Mutating a nanobody against the UPF0201 protein E6H16_10475

Target, UPF0201 protein E6H16_10475 from a Candidatus Bathyarchaeota archaeon: MTDSGSDNILVEAVVEVRPSEDIEKVKTALSKVITGPIDIVETGQNRFNLRMRSNQRSSLDKLKMIIQRDRIRTAARAVLNRHIEGETLEVYLNKQVAYAGHVSFSQPEGESPLGPIRLVIRSSNLNNVVNWLTSGS

Starting binder, a 117-residue nanobody: QVQLVESGGGLVQAGGSLRLSCAASGIIFSNYIMAWYRQDPGKQRALVARISNEDSTYYDDSVKGRFTISRDNAKNTVHLQMNSLKPEDTAVYYCNALPTRTSESYWGQGTQVTVSS

Structure prediction before any mutation:
Amino acid sequence: MTDSGSDNILVEAVVEVRPSEDIEKVKTALSKVITGPIDIVETGQNRFNLRMRSNQRSSLDKLKMIIQRDRIRTAARAVLNRHIEGETLEVYLNKQVAYAGHVSFSQPEGESPLGPIRLVIRSSNLNNVVNWLTSGS
Amino acid sequence: QVQLVESGGGLVQAGGSLRLSCAASGIIFSNYIMAWYRQDPGKQRALVARISNEDSTYYDDSVKGRFTISRDNAKNTVHLQMNSLKPEDTAVYYCNALPTRTSESYWGQGTQVTVSS
Repeated sequence: MTDSGSDNILVEAVVEVRPSEDIEKVKTALSKVITGPIDIVETGQNRFNLRMRSNQRSSLDKLKMIIQRDRIRTAARAVLNRHIEGETLEVYLNKQVAYAGHVSFSQPEGESPLGPIRLVIRSSNLNNVVNWLTSGS
Repeated sequence: QVQLVESGGGLVQAGGSLRLSCAASGIIFSNYIMAWYRQDPGKQRALVARISNEDSTYYDDSVKGRFTISRDNAKNTVHLQMNSLKPEDTAVYYCNALPTRTSESYWGQGTQVTVSS
């Protein structure tokens, strides 16, 4: 039985900035769903990756709040549980929906020409993390 | 404390040129992506030009070929050379500094550019 002291969590969120995109808007979209310092790495001419990494569950507080506020707890739990593989949970969020302050789970490719936000959560107890993330608090 | 101060705006006739400057203090300039944005009355700020900390440049299609962004790391300045100005270039122009490691960016207070026919 896990307790509060066994929250060994690693959170990583990555989103691409395409050449024609405004970095500030993509940063805003990412910041709507996660909390933490964001690294910007130029990956090509006018292409960037924005990356947040955290070992704190609190980096997901905004995502938890959106799931509760928009009353999508049951749907989000189902999606999150379906994408657990071992100690890794990987889901994709629509970048434009995130900019608007909402959450829509998407495919890794093909849903948006601008690409998704890739969210990876690693934990020895992902069931606990998903339950917390989708609770009614 | 980071401060960005824009200068070089003003009134110019169509077809003319202006050179905007942005002086940065309180930063290590090479760690920032620098940009110029414009704001039309009643609209959101729009990206005009960007220069990365690796000197990669981007221009909005409406200014490509007419505007040139550059940076001078020795003087901690970024410039926007604006040639062949048109009345539709009239706007407040803002300098933006985006650090490659943080969630916060910095903005100047803006400089007015007015292009008369």

The site comprised the target's loop and helix from P19 to K27, a strand from I38 to E42, and nearby N46 and F48. The binder's CDR3 paired backbone to backbone with the strand, while its CDR2 reached target P19 to E21, I23, E42, N46 and F48. Binder I33 in CDR1 lay against target I23 and F48, and the framework met target D22 and E24. Numbering is sequential along each chain, with no antibody scheme.

All structures and binding outcomes were computed, not measured. Each variant was made from the parent, the best binder up to that point.

The first variant combined R to Q at position 50, T to L at position 100 and S to Y at position 105, and was predicted to underperform the parent by far. Binder R50 had hydrogen-bonded to the backbone of target E21 and touched I23, while binder T100 and S105 had bonded to target I40 and E24, respectively. The variant had no reliable pose, so the loss could not be traced to any one contact.

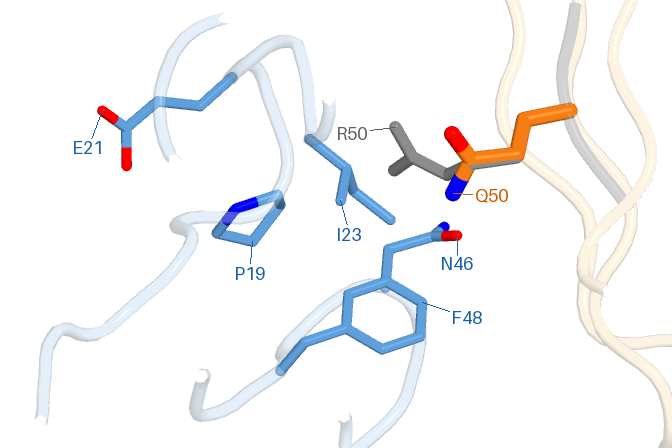
R to Q at position 50, overlaid on the parent's pose near target E21 and I23, with the old side chain gray, the new one orange and target residues blue. These views use one predicted model apiece and draw its polar contacts as dashes; some don't hold up in repeat predictions, and the text doesn't count them.

With I to A at position 33, E to A at position 54 and Y to L at position 58, the parent remained much the better predicted binder. Binder I33 had covered target I23 and F48, and binder Y58 had rested on target P19 and S20. No dependable complex emerged. Lost packing may have outweighed any relief from removing binder E54's charge beside target E42.

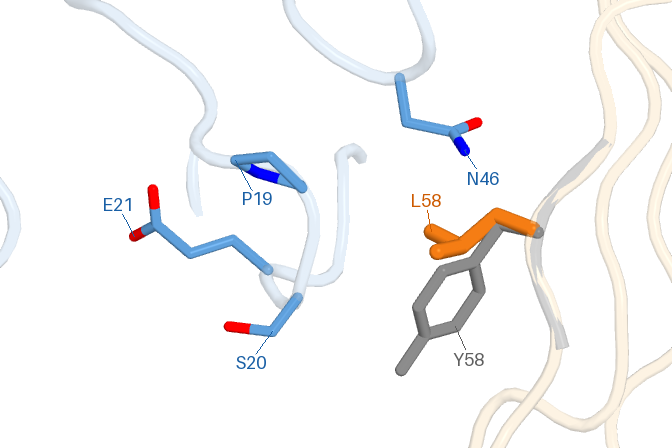
Y to L at position 58, overlaid on the parent's pose near target P19 and S20.

T to I at position 100 and S to T at position 103 made for a better predicted binder. Binder I100 kept the backbone hydrogen bond to target I40, in keeping with isoleucine's preference for strands. Binder T103 gave up a backbone bond to target K27 and instead leaned on target P37, as did binder R101. Neither mutation was tested alone, and both passed into the new parent.

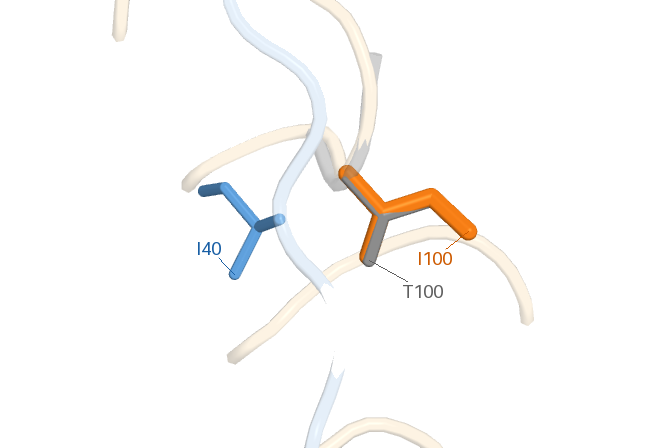
T to I at position 100, beside target I40.

When I to W at position 33 and T to D at position 103 were introduced, the computed verdict was severe impairment. In this parent, binder I33 touched target I40 and F48, and binder T103 touched target P37. Tryptophan may have been too bulky, or aspartate too polar for a proline surface, but the variant could not be placed with confidence.

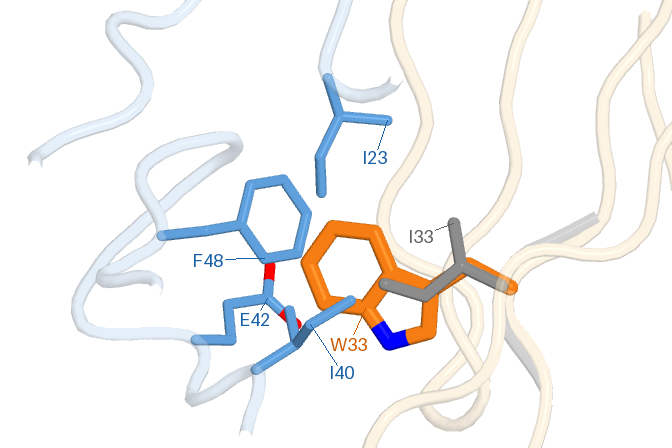
I to W at position 33, overlaid on the parent's pose near target I40 and F48.

The predicted effect of S to N at position 52 and S to R at position 105 was strongly detrimental. Binder S52 had hydrogen-bonded to target E42 while lying against F48, and binder S105 had bonded to target E24. Arginine could in principle complement that glutamate, yet no convincing pose resulted. One or both longer side chains may have fitted poorly.

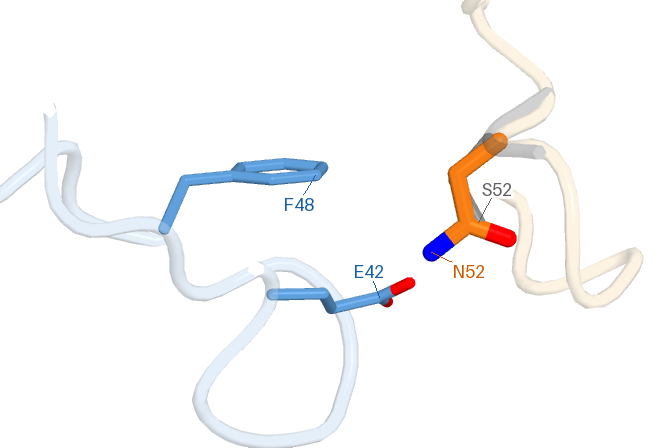
S to N at position 52, overlaid on the parent's pose near target E42 and F48.

The variant with I to L at position 33 and E to L at position 54 roughly matched the parent in predicted binding. Binder L54 replaced a like-charge approach to target E42 with packing. However, binder L33 kept target F48 while losing I40, and binder Y58 lost target P19. Gains and losses may have cancelled, and the parent was retained.

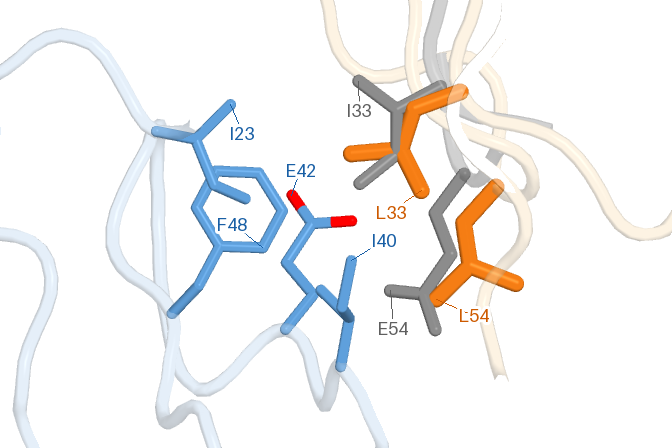
I to L at position 33 and E to L at position 54, with target I40, E42 and F48.

Given R to P at position 50, T to I at position 57 and S to V at position 105, the parent was expected to bind far better than the variant. Proline and valine side chains could not reproduce the hydrogen bonds to the target's E21 backbone and E24, and proline may also have distorted the binder's strand. Binder T57 had held target N46 through its own backbone. Without a trustworthy pose, the cause stayed uncertain.

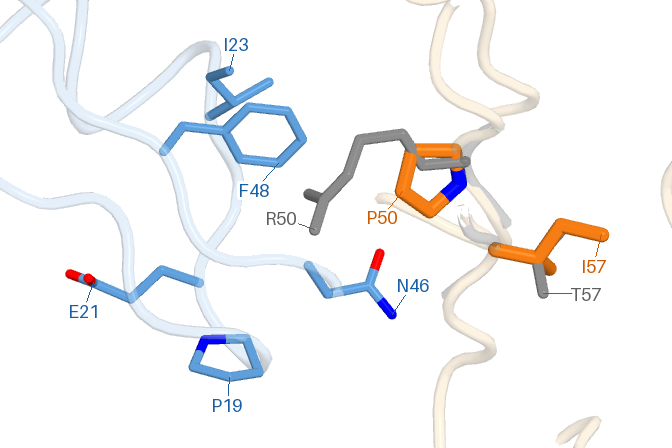
R to P at position 50 and T to I at position 57, overlaid on the parent's pose near target E21 and N46.

N to T at position 53, T to S at position 57 and T to A at position 103 gave a better modelled binder. Where binder T103 had rested on target P37, A103 nestled against target I38 and I40 and used its backbone to bond with K27 and the I38 backbone. The smaller side chain plausibly let CDR3 settle closer, since binder I100 gained packing on target I40 and binder S105 gained a bond to target K27. Binder position 53 had no persistent contact either way, and S57 only grazed target N46. Some contacts lapsed, including binder S56's bond to target E42. All three mutations were carried forward.

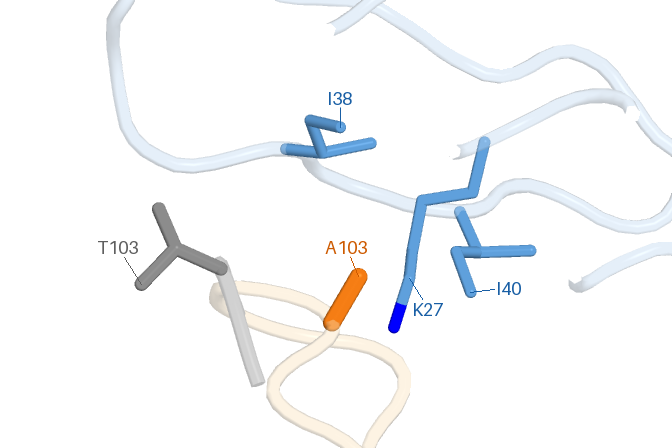
T to A at position 103, with the old binder overlaid on the new pose near target K27, I38 and I40.

With I to W at position 33 and L to D at position 98, the verdict was a large predicted loss of binding. Binder I33 and L98 had together covered target I23, I40 and F48. Burying aspartate there would probably be costly, and tryptophan may have crowded the patch, though no reliable complex was available to show either.

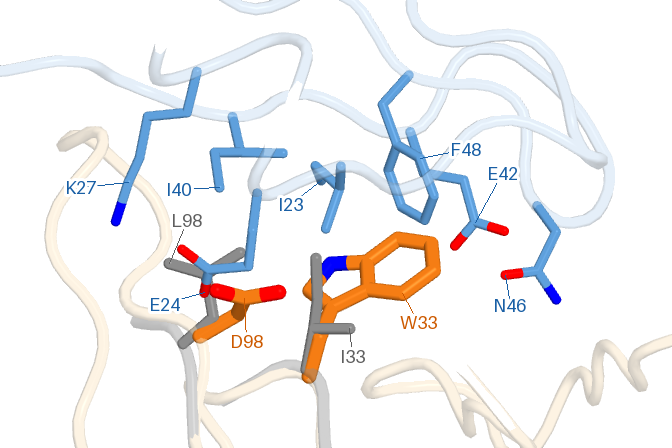
I to W at position 33 and L to D at position 98, overlaid on the parent's pose near target I23, I40 and F48.

The computed effect of N to K at position 96, A to M at position 103 and E to Y at position 104 was highly unfavorable. Binder N96 had hydrogen-bonded to target E24, whereas binder E104 had merely brushed target K27. Methionine may not have fitted alanine's place against target I38 and I40, but the pose was too uncertain to tell.

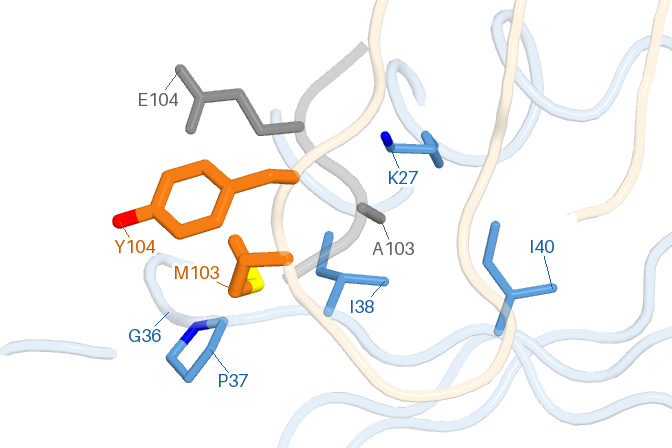
A to M at position 103 and E to Y at position 104, with target K27, P37, I38 and I40.

The combination of E to N at position 54, A to L at position 103 and S to Q at position 105 stood far below the parent in predicted binding. Binder E54 had lain against target E42, and binder S105 had bridged target E24 and K27. Enlarging binder positions 103 and 105 may have pushed CDR3 off the target strand, although the variant found no well-defined pose.

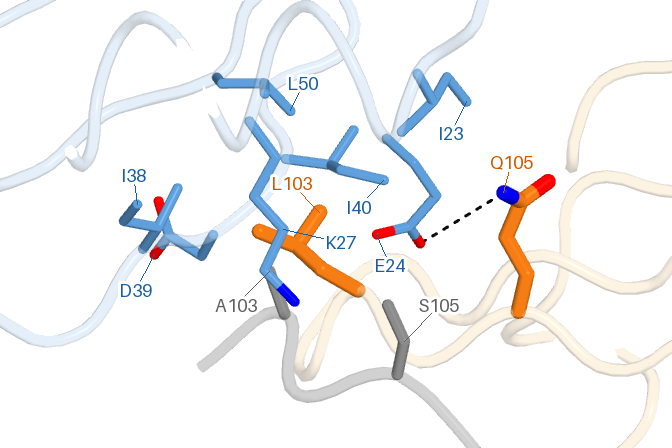
A to L at position 103 and S to Q at position 105, with target E24, K27, I38 and I40.

Once S to H at position 56 and P to S at position 99 were made, the parent was outperformed in predicted binding. Binder S56 had hydrogen-bonded to target N46; the longer histidine instead bonded to target E42 and lay against Q45. Binder position 99 only skimmed target I40 before and after, though removing proline could have altered the loop. Binder I33 lost target I40, and binder T102 lost its backbone bond to target I38. Both mutations were kept.

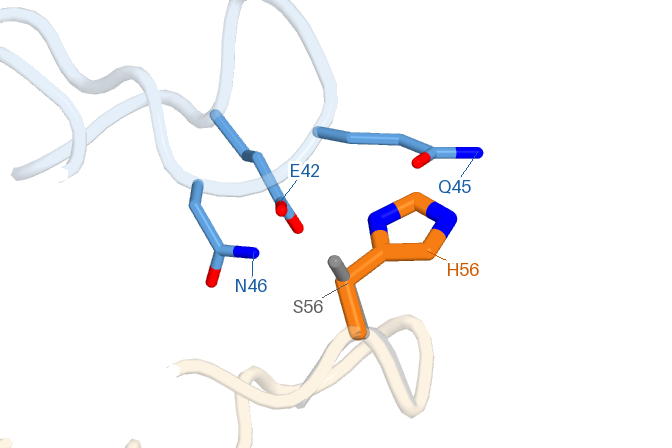
S to H at position 56, with target E42, Q45 and N46.

R to T at position 50 and S to A at position 57 made for a far worse predicted binder. Binder R50 had bonded to the backbones of target P19 and E21 and stretched across I23 and F48, whereas threonine made no lasting contact. Binder A57 preserved the backbone bond to target N46 that S57 made in this parent, which pointed to the missing arginine as the likelier cause. New contacts from binder Y58 to target P19 and N46 did not compensate.

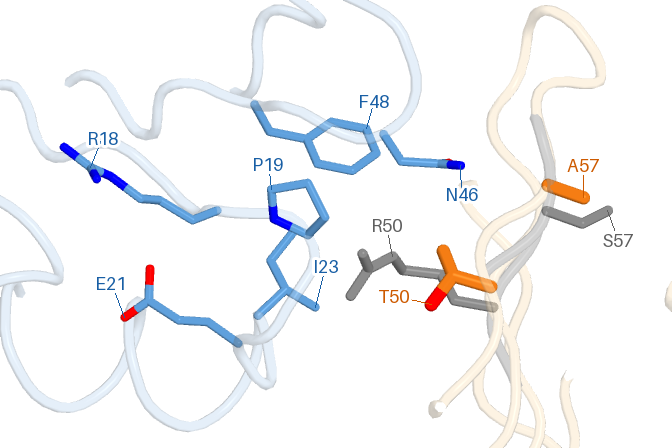
R to T at position 50 and S to A at position 57, with target P19, E21, N46 and F48.

For R to I at position 50, H to G at position 56 and S to N at position 105, the modelled verdict was heavy impairment. Isoleucine lacked arginine's hydrogen-bond donors, glycine had no side chain to reach target E42 or Q45, and asparagine may have upset the bonds to target E24 and K27. No credible pose separated these possibilities.

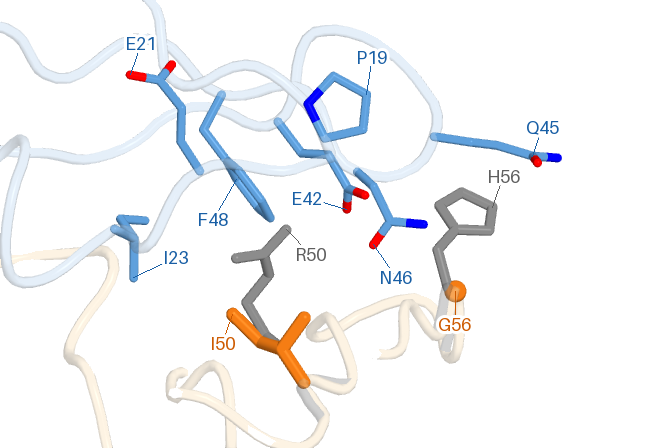
R to I at position 50 and H to G at position 56, overlaid on the parent's pose near target E21, E42 and Q45.

The predicted effect of L to F at position 98 and S to Y at position 105 was detrimental. Binder F98 kept target I23 but exchanged I40 for E24. Binder Y105 bonded to and packed against target E24 but lost K27. Contacts also shifted farther away, with binder L47 leaving target D22 and binder E54 leaving target E42, suggesting that the rings had nudged the whole nanobody. Neither mutation was kept.

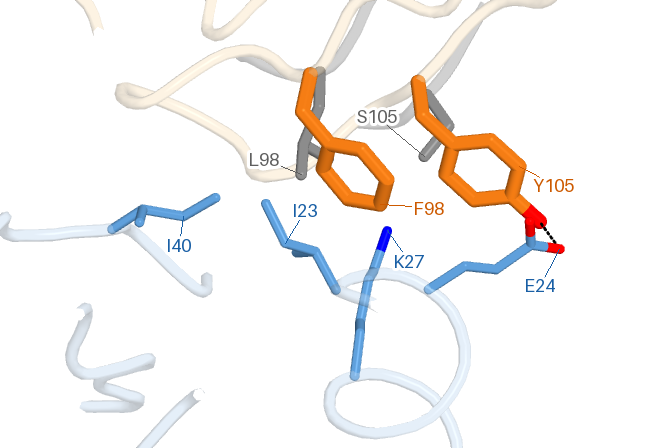
L to F at position 98 and S to Y at position 105, with target I23, E24, K27 and I40.

The best design was the twelfth variant, which differed from the start by carrying T53, H56, S57, S99, I100 and A103. It had a confidently modelled interface and was predicted to bind far better than the starting nanobody.

Final sequence: QVQLVESGGGLVQAGGSLRLSCAASGIIFSNYIMAWYRQDPGKQRALVARISTEDHSYYDDSVKGRFTISRDNAKNTVHLQMNSLKPEDTAVYYCNALSIRTAESYWGQGTQVTVSS

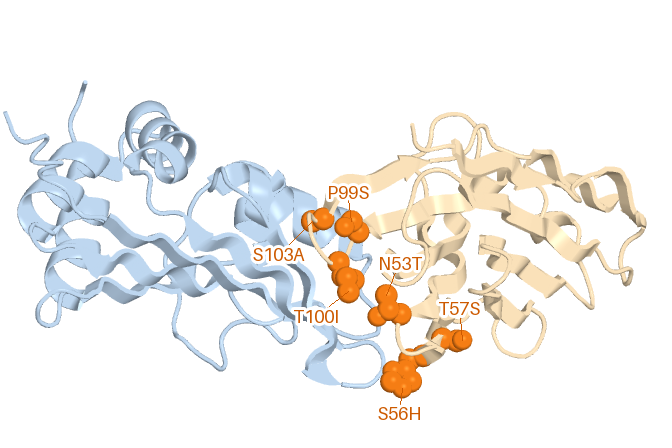
The final complex, with the target pale blue, the binder pale orange and the side chains that differ from the start as orange spheres.

The predictions favored a binder that covered target I23, I40 and F48 with medium aliphatic side chains at positions 33, 98 and 100, and paired its CDR3 backbone with the target strand, with a small alanine at 103. Around this patch, they favored binder R50 reaching the target's loop backbone, binder S52 and H56 bonding to target E42, binder N96 and S105 bonding to target E24, and binder Y58 lying on target P19 and S20. Framework Y37, L47 and W107 also contributed contacts but were never varied.

The predictions argued against replacing binder R50, putting tryptophan or alanine at 33, placing a charge or ring at 98, or enlarging 103 and 105. Because mutations always came in groups, each of these preferences remained an inference, with the contacts giving the clearest support to keeping R50.